The target was an AraC effector-binding domain-containing protein from Brevibacterium.

Target sequence: MKFPDCVIKELPAERIIGTTVLLGEPPFDTSEIGPLSGKVAGQIIAAGGDLDVGVGLYSDSEAGTEVTCGYRMNSADGNGLNTTGPTSTELDTIELPPCTAATLIHEGSMSRIGASWQHLSEWCLNQGYSLNGPCREIYLEEDDGDGSDWVVELQQPITR

Starting minibinder sequence: SNLLVLYIVQRYFGDYFKSARKKGNNFEFVFVTDDGEEKTLIVKDQSKDEILREVFDFVKEIQ

The predicted pose of the binder on its target:
């Protein structure tokens, strides 16, 4: 099993529009995440927005793990985009601060993304970093077929 | 609070993960090997990074 190199990046501040759900007690059922991402995309388009790159956020708190299914906002498109349309899903704007992150490019099936996260997080600990949140997945290339040909940048915020 | 570790282990170790819970002053993690065996790790309450390191070492050992 080979993994790509882990790369340290300085991530800029960015803005995400999407929907956040609280996962339950472990083990989590993640089967709803893909459908939720599709719903979010449809709502953005219906509100007159433009889809840039998809972003998944994973935030942990004493209440549990929250996952955000969203899309990066272009600064020109983000102003005033606020919908509470007829669907049950509401869009929120999430502001992400700049941070230092360890990153890894996952290529392949989404079903194997967990192995890539494990490699990245272990690499961080071996380098002496602390693992911070929220973790980010940047969906650089989506596979609408059988889900085997994704390209995802994993971003693990770190400190020393 | 170190209770966060109960929620994040599945994200980092999902291929092997079965369950996590707090058990007294300790955390109990249950993993399943490729052969279907259940393996249990008990770790004391300590920093998040220390707990994660113990889980990494354990998962590597049971492979």
């Amino acid at each position: 099993m080979k993994f790509p190199d882990c790369v340290i990046k300085e991530l800029p501040a960015e803005r995400i529009i999407g929907t956040t759900v609280l996962l339950g007690e472990p083990p989590f059922d993640t089967s709803e995440i893909g459908p939720l991402s599709g719903k979010v995309a449809g709502q953005i388009i219906a509100a007159g927005g433009d889809l840039d790159v998809g972003v998944g956020l994973y935030s942990d708190s004493e209440a549990g793990t929250e996952v955000t299914c969203g899309y990066r906002m272009n600064s020109a498109d983000g102003n005033g985009l606020n919908t509470t349309g007829p669907t049950s899903t509401e869009l929120d704007t999430i502001e992400l601060p700049p941070c230092t992150a360890a990153t890894l490019i996952h290529e392949g099936s989404m079903s194997r993304i967990g192995a890539s996260w494990q490699h990245l997080s272990e690499w961080c600990l071996n380098q002496g970093y602390s693992l911070n949140g929220p973790c980010r997945e940047i969906y650089l290339e989506e596979d609408d077929g059988d889900g085997s040909d994704w390209v995802v940048e994993l971003q693990q915020p770190i400190t020393r | 609070s170190n209770l966060l570790v109960l929620y994040i282990v599945q994200r980092y170790f999902g291929d092997y993960f079965k369950s996590a819970r707090k058990k007294g002053n300790n955390f109990e993690f249950v993993f399943v090997t490729d052969d279907g065996e259940e393996k249990t790790l008990i770790v004391k309450d300590q920093s998040k990074d220390e707990i994660l390191r113990e889980v990494f070492d354990f998962v590597k050992e049971i492979q």

All structures and binding effects described here, however believable, were computed rather than measured.

## Mutant 1: Ser1 and Gly14

Swapping the binder's serine 1 to proline and glycine 14 to aspartate raised the design above the start, making it the baseline. Pro1 only grazed target Asp60 and Glu62, and position 14 had no lasting contact before or after. The pose shifted, however: binder Leu3 gained a backbone hydrogen bond to target Asp60, and binder Tyr7 left target Pro26 and Gly64. The new seating may explain the gain, but neither swap could be credited alone.

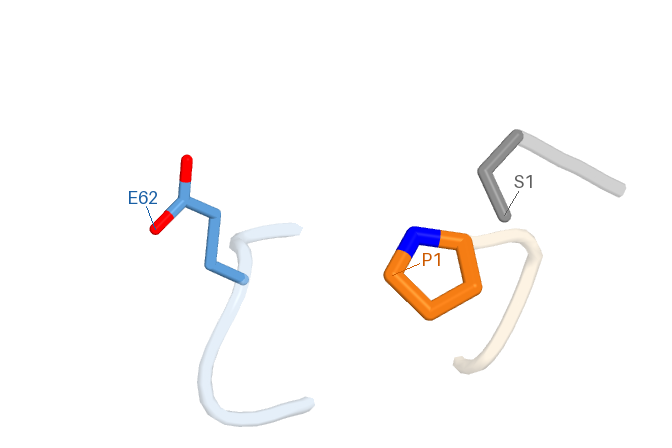
Serine 1 to proline near target Glu62, with the old side chain in gray, the new in orange and the target in blue. The close-ups each come from a single predicted structure, whose polar contacts are dashed; some don't hold up in repeat predictions, and the text doesn't count them.

## Mutant 2: Ala20

Changing alanine 20 to methionine was predicted to weaken binding greatly. Ala20, on the binder's first strand, had just brushed target Pro26, and the mutant could not be placed reliably. The longer side chain may have crowded that target loop or disturbed the binder's fold.

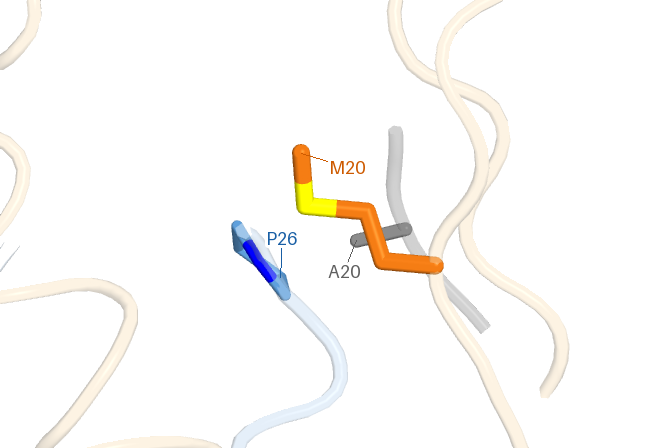
Alanine 20 to methionine beside target Pro26.

## Mutant 3: Tyr7 and Asp15

With tyrosine 7 changed to phenylalanine and aspartate 15 to valine, the design ranked lower. Tyr7, in the binder's first helix, had nestled among target Leu23, Phe28, Tyr58 and Thr65, while Asp15, in the following loop, had paired with target Arg112. The swaps removed a hydroxyl and a charge, but no dependable pose emerged to show which mattered.

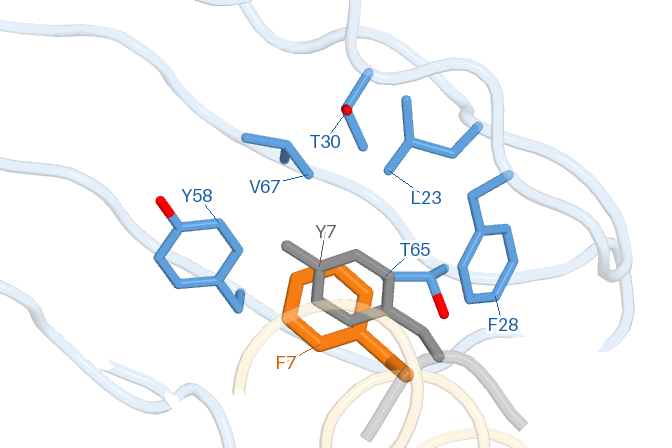
Tyrosine 7 to phenylalanine among target Leu23, Phe28, Tyr58 and Thr65.

## Mutant 4: Tyr7 and Arg11

Tyrosine 7 to phenylalanine, now paired with arginine 11 to glutamine, scored below the baseline. Phe7 kept the tyrosine's packing partners and added target Thr30. Arg11, a helical turn along, had lain against target Tyr58 and formed a salt bridge with Glu137, whereas the shorter, neutral glutamine only skimmed target Thr30 and Gly114. The lost bridge was a likely cause, though the missing hydroxyl could also have contributed.

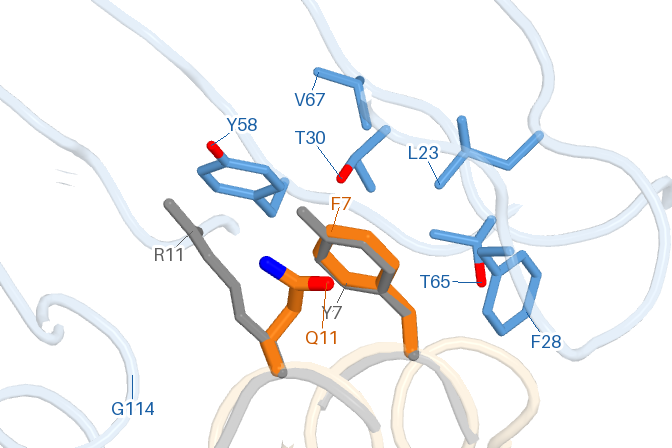
Tyrosine 7 to phenylalanine and arginine 11 to glutamine, with target Phe28, Thr30, Tyr58 and Gly114.

## Mutant 5: Phe17

The swap of phenylalanine 17 to leucine ranked far lower. From a binder loop, Phe17 had rested on target Pro27; with leucine, the pose became uncertain. Aromatic faces stack well on proline rings, and leucine probably could not supply that broad, flat surface.

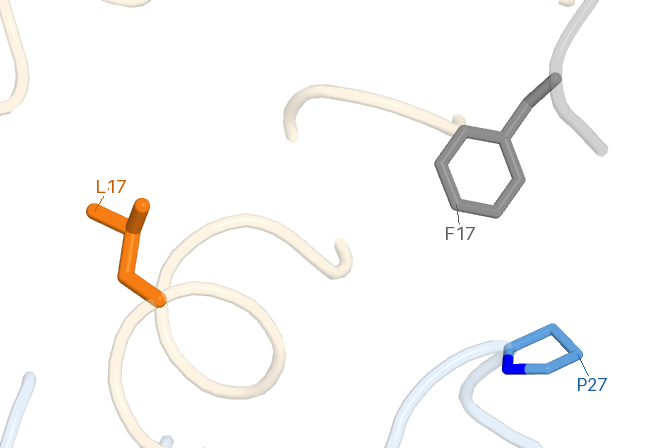
Phenylalanine 17 to leucine near target Pro27, with the mutant overlaid on the earlier pose.

## Mutant 6: Leu4 and Lys60

A mutant combining leucine 4 to glutamine with lysine 60 to asparagine was predicted to bind worse. Leu4 had packed against target Ser59, Asp60 and Thr65, and Lys60, in the binder's second helix, had formed a salt bridge with target Glu122. No trustworthy pose was found. Either the lost hydrophobic packing or the lost charge could have been responsible.

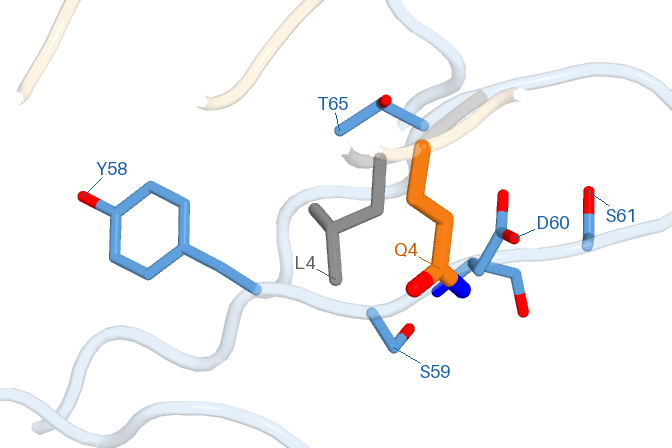
Leucine 4 to glutamine near target Ser59, Asp60 and Thr65, overlaid on the earlier pose.

## Mutant 7: Arg11

Changing arginine 11 to leucine left the design far below the baseline. It had no settled pose. Leucine is hydrophobic, like arginine's stem, but has nothing to offer a carboxylate, which suggested that reaching target Glu137 with a positive charge mattered beyond simply packing on Tyr58.

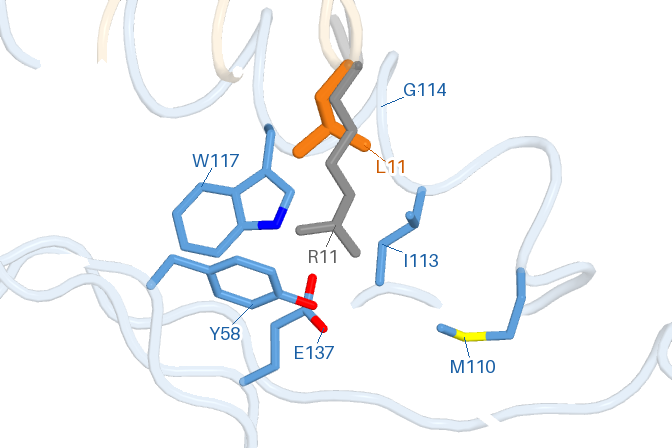
Arginine 11 to leucine near target Tyr58, Trp117 and Glu137.

## Mutant 8: Tyr7

Tyrosine 7 to isoleucine was predicted to bind much worse. The mutant's placement was unreliable. Phenylalanine had been able to retain the contacts with target Leu23, Phe28, Tyr58 and Thr65, so a short, branched side chain probably failed to fill a space suited to a ring.

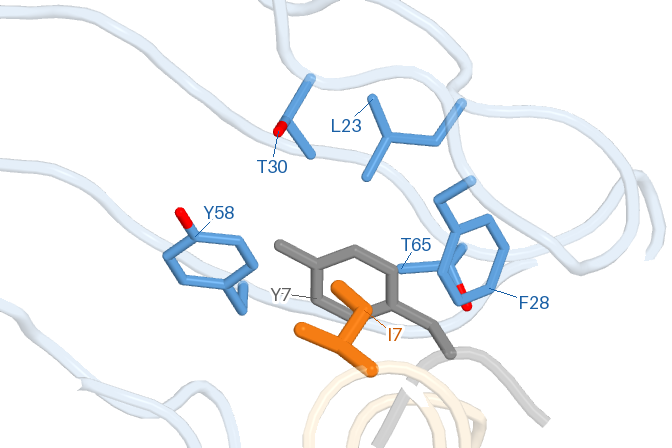
Tyrosine 7 to isoleucine among target Leu23, Phe28, Tyr58 and Thr65.

## Mutant 9: Leu4 and Tyr16

Together, leucine 4 to isoleucine and tyrosine 16 to lysine were predicted to strengthen binding, and both entered the baseline. Ile4 kept the packing on target Ser59 and Asp60 and the backbone hydrogen bond to Asp60, but lost Thr65. Loop position 16 had no persistent target contact in either form. Elsewhere, binder Lys48 gained packing on target Leu131, while binder Asp15 lost its bridge to target Arg112, which thus seemed dispensable. These mixed changes did not clearly explain the gain.

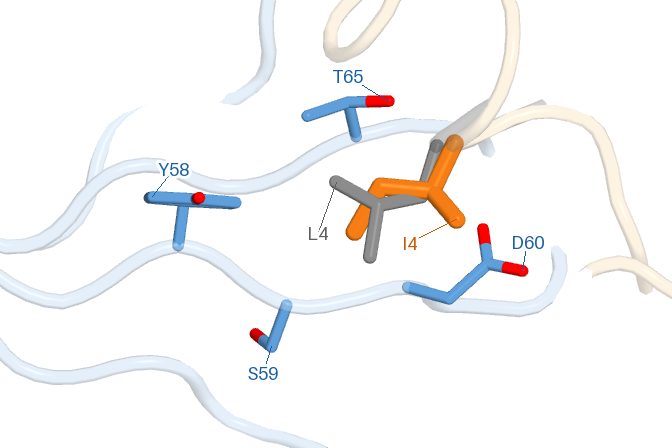
Leucine 4 to isoleucine beside target Ser59, Asp60 and Thr65.

## Mutant 10: Pro1

Returning proline 1 to serine left the ranking essentially unchanged, and the baseline kept its proline. Pro1 had lightly touched target Asp60 and Glu62, and serine grazed only Asp60. The binder's tip apparently contributed little in this background.

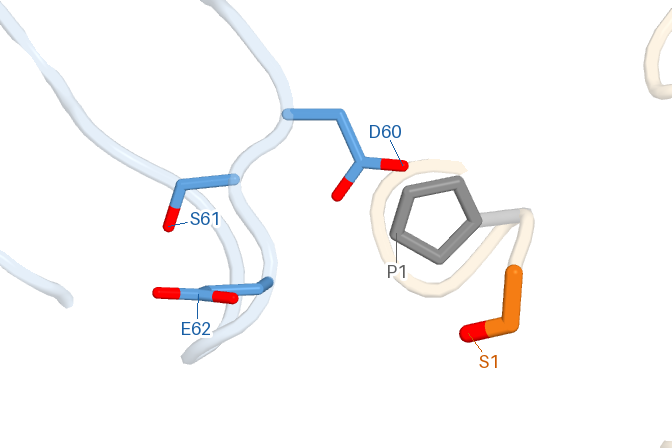
Proline 1 to serine near target Asp60, Ser61 and Glu62.

## Mutant 11: Leu3 and Lys48

The pairing of leucine 3 to phenylalanine with lysine 48 to alanine scored far below the baseline. Leu3 had lain on target Gly64, and Lys48, in the second helix, had packed on target Leu131 and hydrogen-bonded to its backbone. No convincing pose remained. A ring might have been too bulky against the glycine, and alanine could not make lysine's side-chain bond, but the effects were not separated.

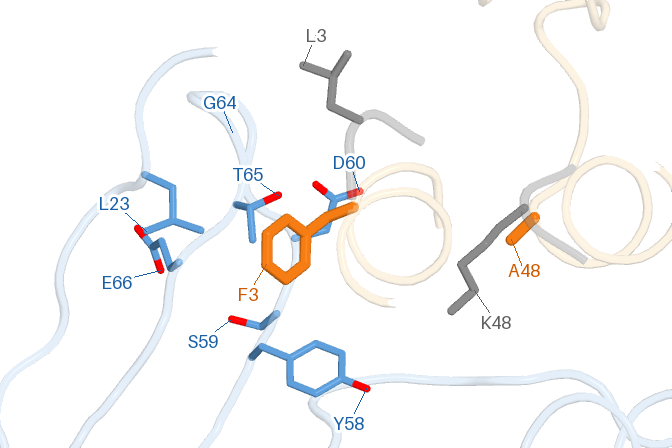
Leucine 3 to phenylalanine and lysine 48 to alanine, overlaid on the earlier pose, with target Asp60, Gly64 and Thr65.

## Mutant 12: Ile8

With isoleucine 8 swapped to methionine, the design ranked far higher and became the baseline. Neither residue held a steady contact with the target, but neighbors in the first helix gained packing: Ile4 on target Thr65 and Arg11 on target Trp117. Methionine is flexible, unbranched and more at home in a helix, so it may have acted indirectly by helping the helix settle.

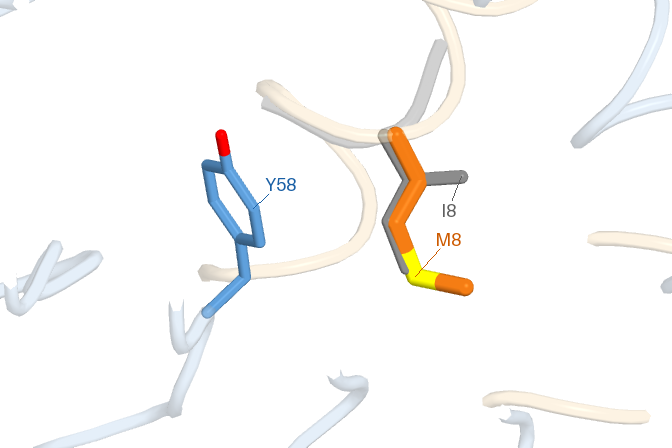
Isoleucine 8 to methionine near target Tyr58.

## Mutant 13: Tyr12 and Leu52

Swapping tyrosine 12 to arginine and leucine 52 to methionine was predicted to weaken binding sharply. Tyr12 had packed along the target helix at Trp117, Gln118 and Ser121, hydrogen-bonding to Ser121. Arg12 kept much of this and added bonds to target Tyr58 and Gln118, while Met52, in the second helix, firmed up a faint contact with target Leu131. However, binder Leu3 lost target Asp60 and Gly64, and Ile4 lost target Thr65. The local gains apparently could not offset a loosened start to the first helix.

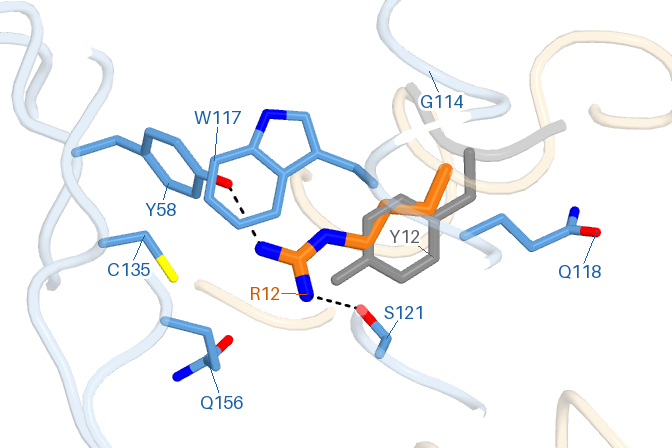
Tyrosine 12 to arginine among target Tyr58, Trp117, Gln118 and Ser121.

## Mutant 14: Ile4 and Arg11

The mutant carrying isoleucine 4 to serine and arginine 11 to tyrosine ranked far lower. Ser4 added a hydrogen bond to target Asp60 but gave up Ser59 and Thr65. Tyr11 packed on target Ile113 and Trp117, yet left Tyr58 and replaced the Glu137 salt bridge with a hydrogen bond. Binder Leu3 and Lys48 also lost their bonds to target Asp60 and Leu131, respectively. Reduced bulk and lost charge may both have counted.

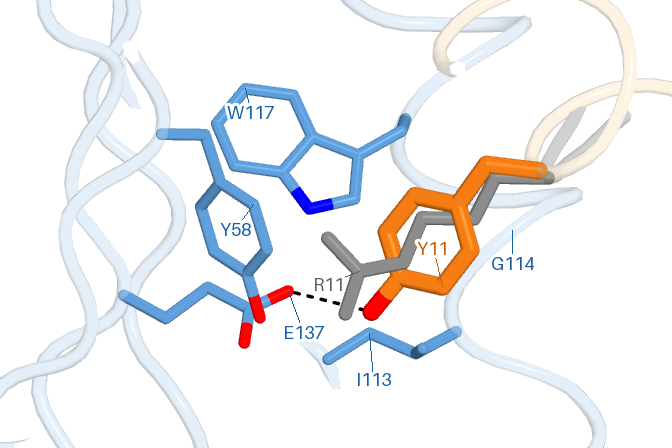
Arginine 11 to tyrosine among target Tyr58, Ile113, Trp117 and Glu137.

## Mutant 15: Leu6 and Arg11

Leucine 6 to isoleucine, combined with arginine 11 to tyrosine, scored below the baseline. Ile6 preserved the first helix's packing on target Pro26 and Phe28. Tyr11 packed on target Tyr58, Ile113 and Trp117 and hydrogen-bonded to Glu137, but binder Leu3 and Ile4 lost their backbone bonds to target Asp60. Every neutral replacement of Arg11 had accompanied a decline, consistent with a role for its charge, although only leucine was tested alone.

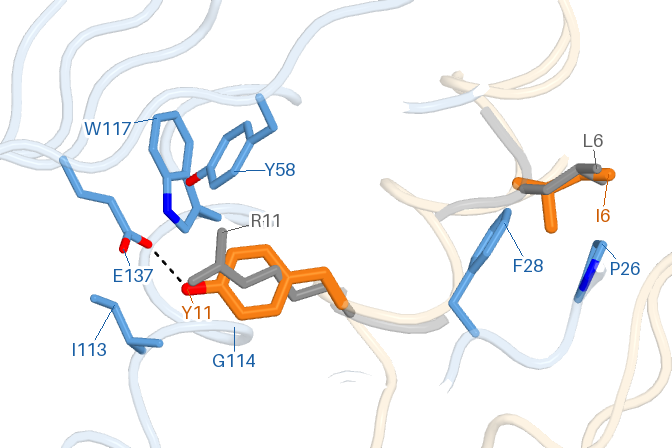
Arginine 11 to tyrosine and leucine 6 to isoleucine, with target Pro26, Phe28, Tyr58, Trp117 and Glu137.

## Mutant 16: Phe56

After phenylalanine 56 was changed to leucine, the design was predicted to bind worse. From the binder's second helix, Phe56 had spanned target Gln118, Ser121, Glu122 and Leu125; leucine reached only Gln118 and Glu122. Binder Arg11 and Lys48 also lost packing on target Trp117 and Leu131, respectively. The smaller side chain probably covered too little of the target helix.

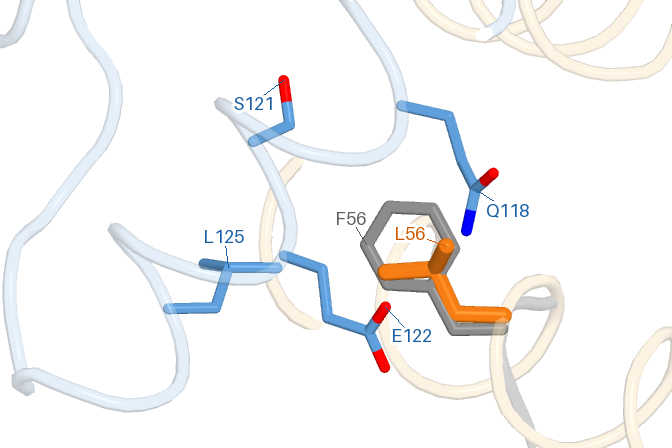
Phenylalanine 56 to leucine against target Gln118, Ser121, Glu122 and Leu125.

## What the predictions favored

Mutant 12 was the best design, ranking far above the start with a confidently modelled interface. It carried Pro1, Ile4, Met8, Asp14 and Lys16.

Final sequence: PNLIVLYMVQRYFDDKFKSARKKGNNFEFVFVTDDGEEKTLIVKDQSKDEILREVFDFVKEIQ

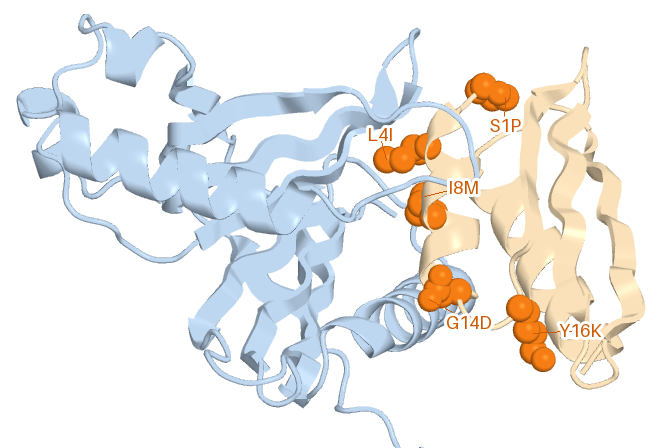
The final complex, with the target in pale blue, the binder in pale orange and side chains differing from the start as orange spheres.

In the binder's first helix, the predictions favored an aromatic ring at position 7, preferably tyrosine, against target Leu23, Phe28, Tyr58 and Thr65, and a long, positive arginine at 11 reaching target Glu137. Methionine was favored over isoleucine at 8, despite lacking steady target contact. Aromatic residues also suited position 17, on target Pro27, and position 56, across the target helix from Gln118 to Leu125.

Evidence from paired swaps less firmly supported aliphatic residues at binder positions 3 and 4, with their backbone bonds to target Asp60, along with Tyr12 at target Ser121, Lys48 at target Leu131 and Lys60 at target Glu122. The changes to avoid were replacing the rings at 7, 17 or 56 with aliphatic side chains, neutralizing Arg11, enlarging Ala20 to methionine, and gaining local contacts at the expense of the first helix's hold on the target.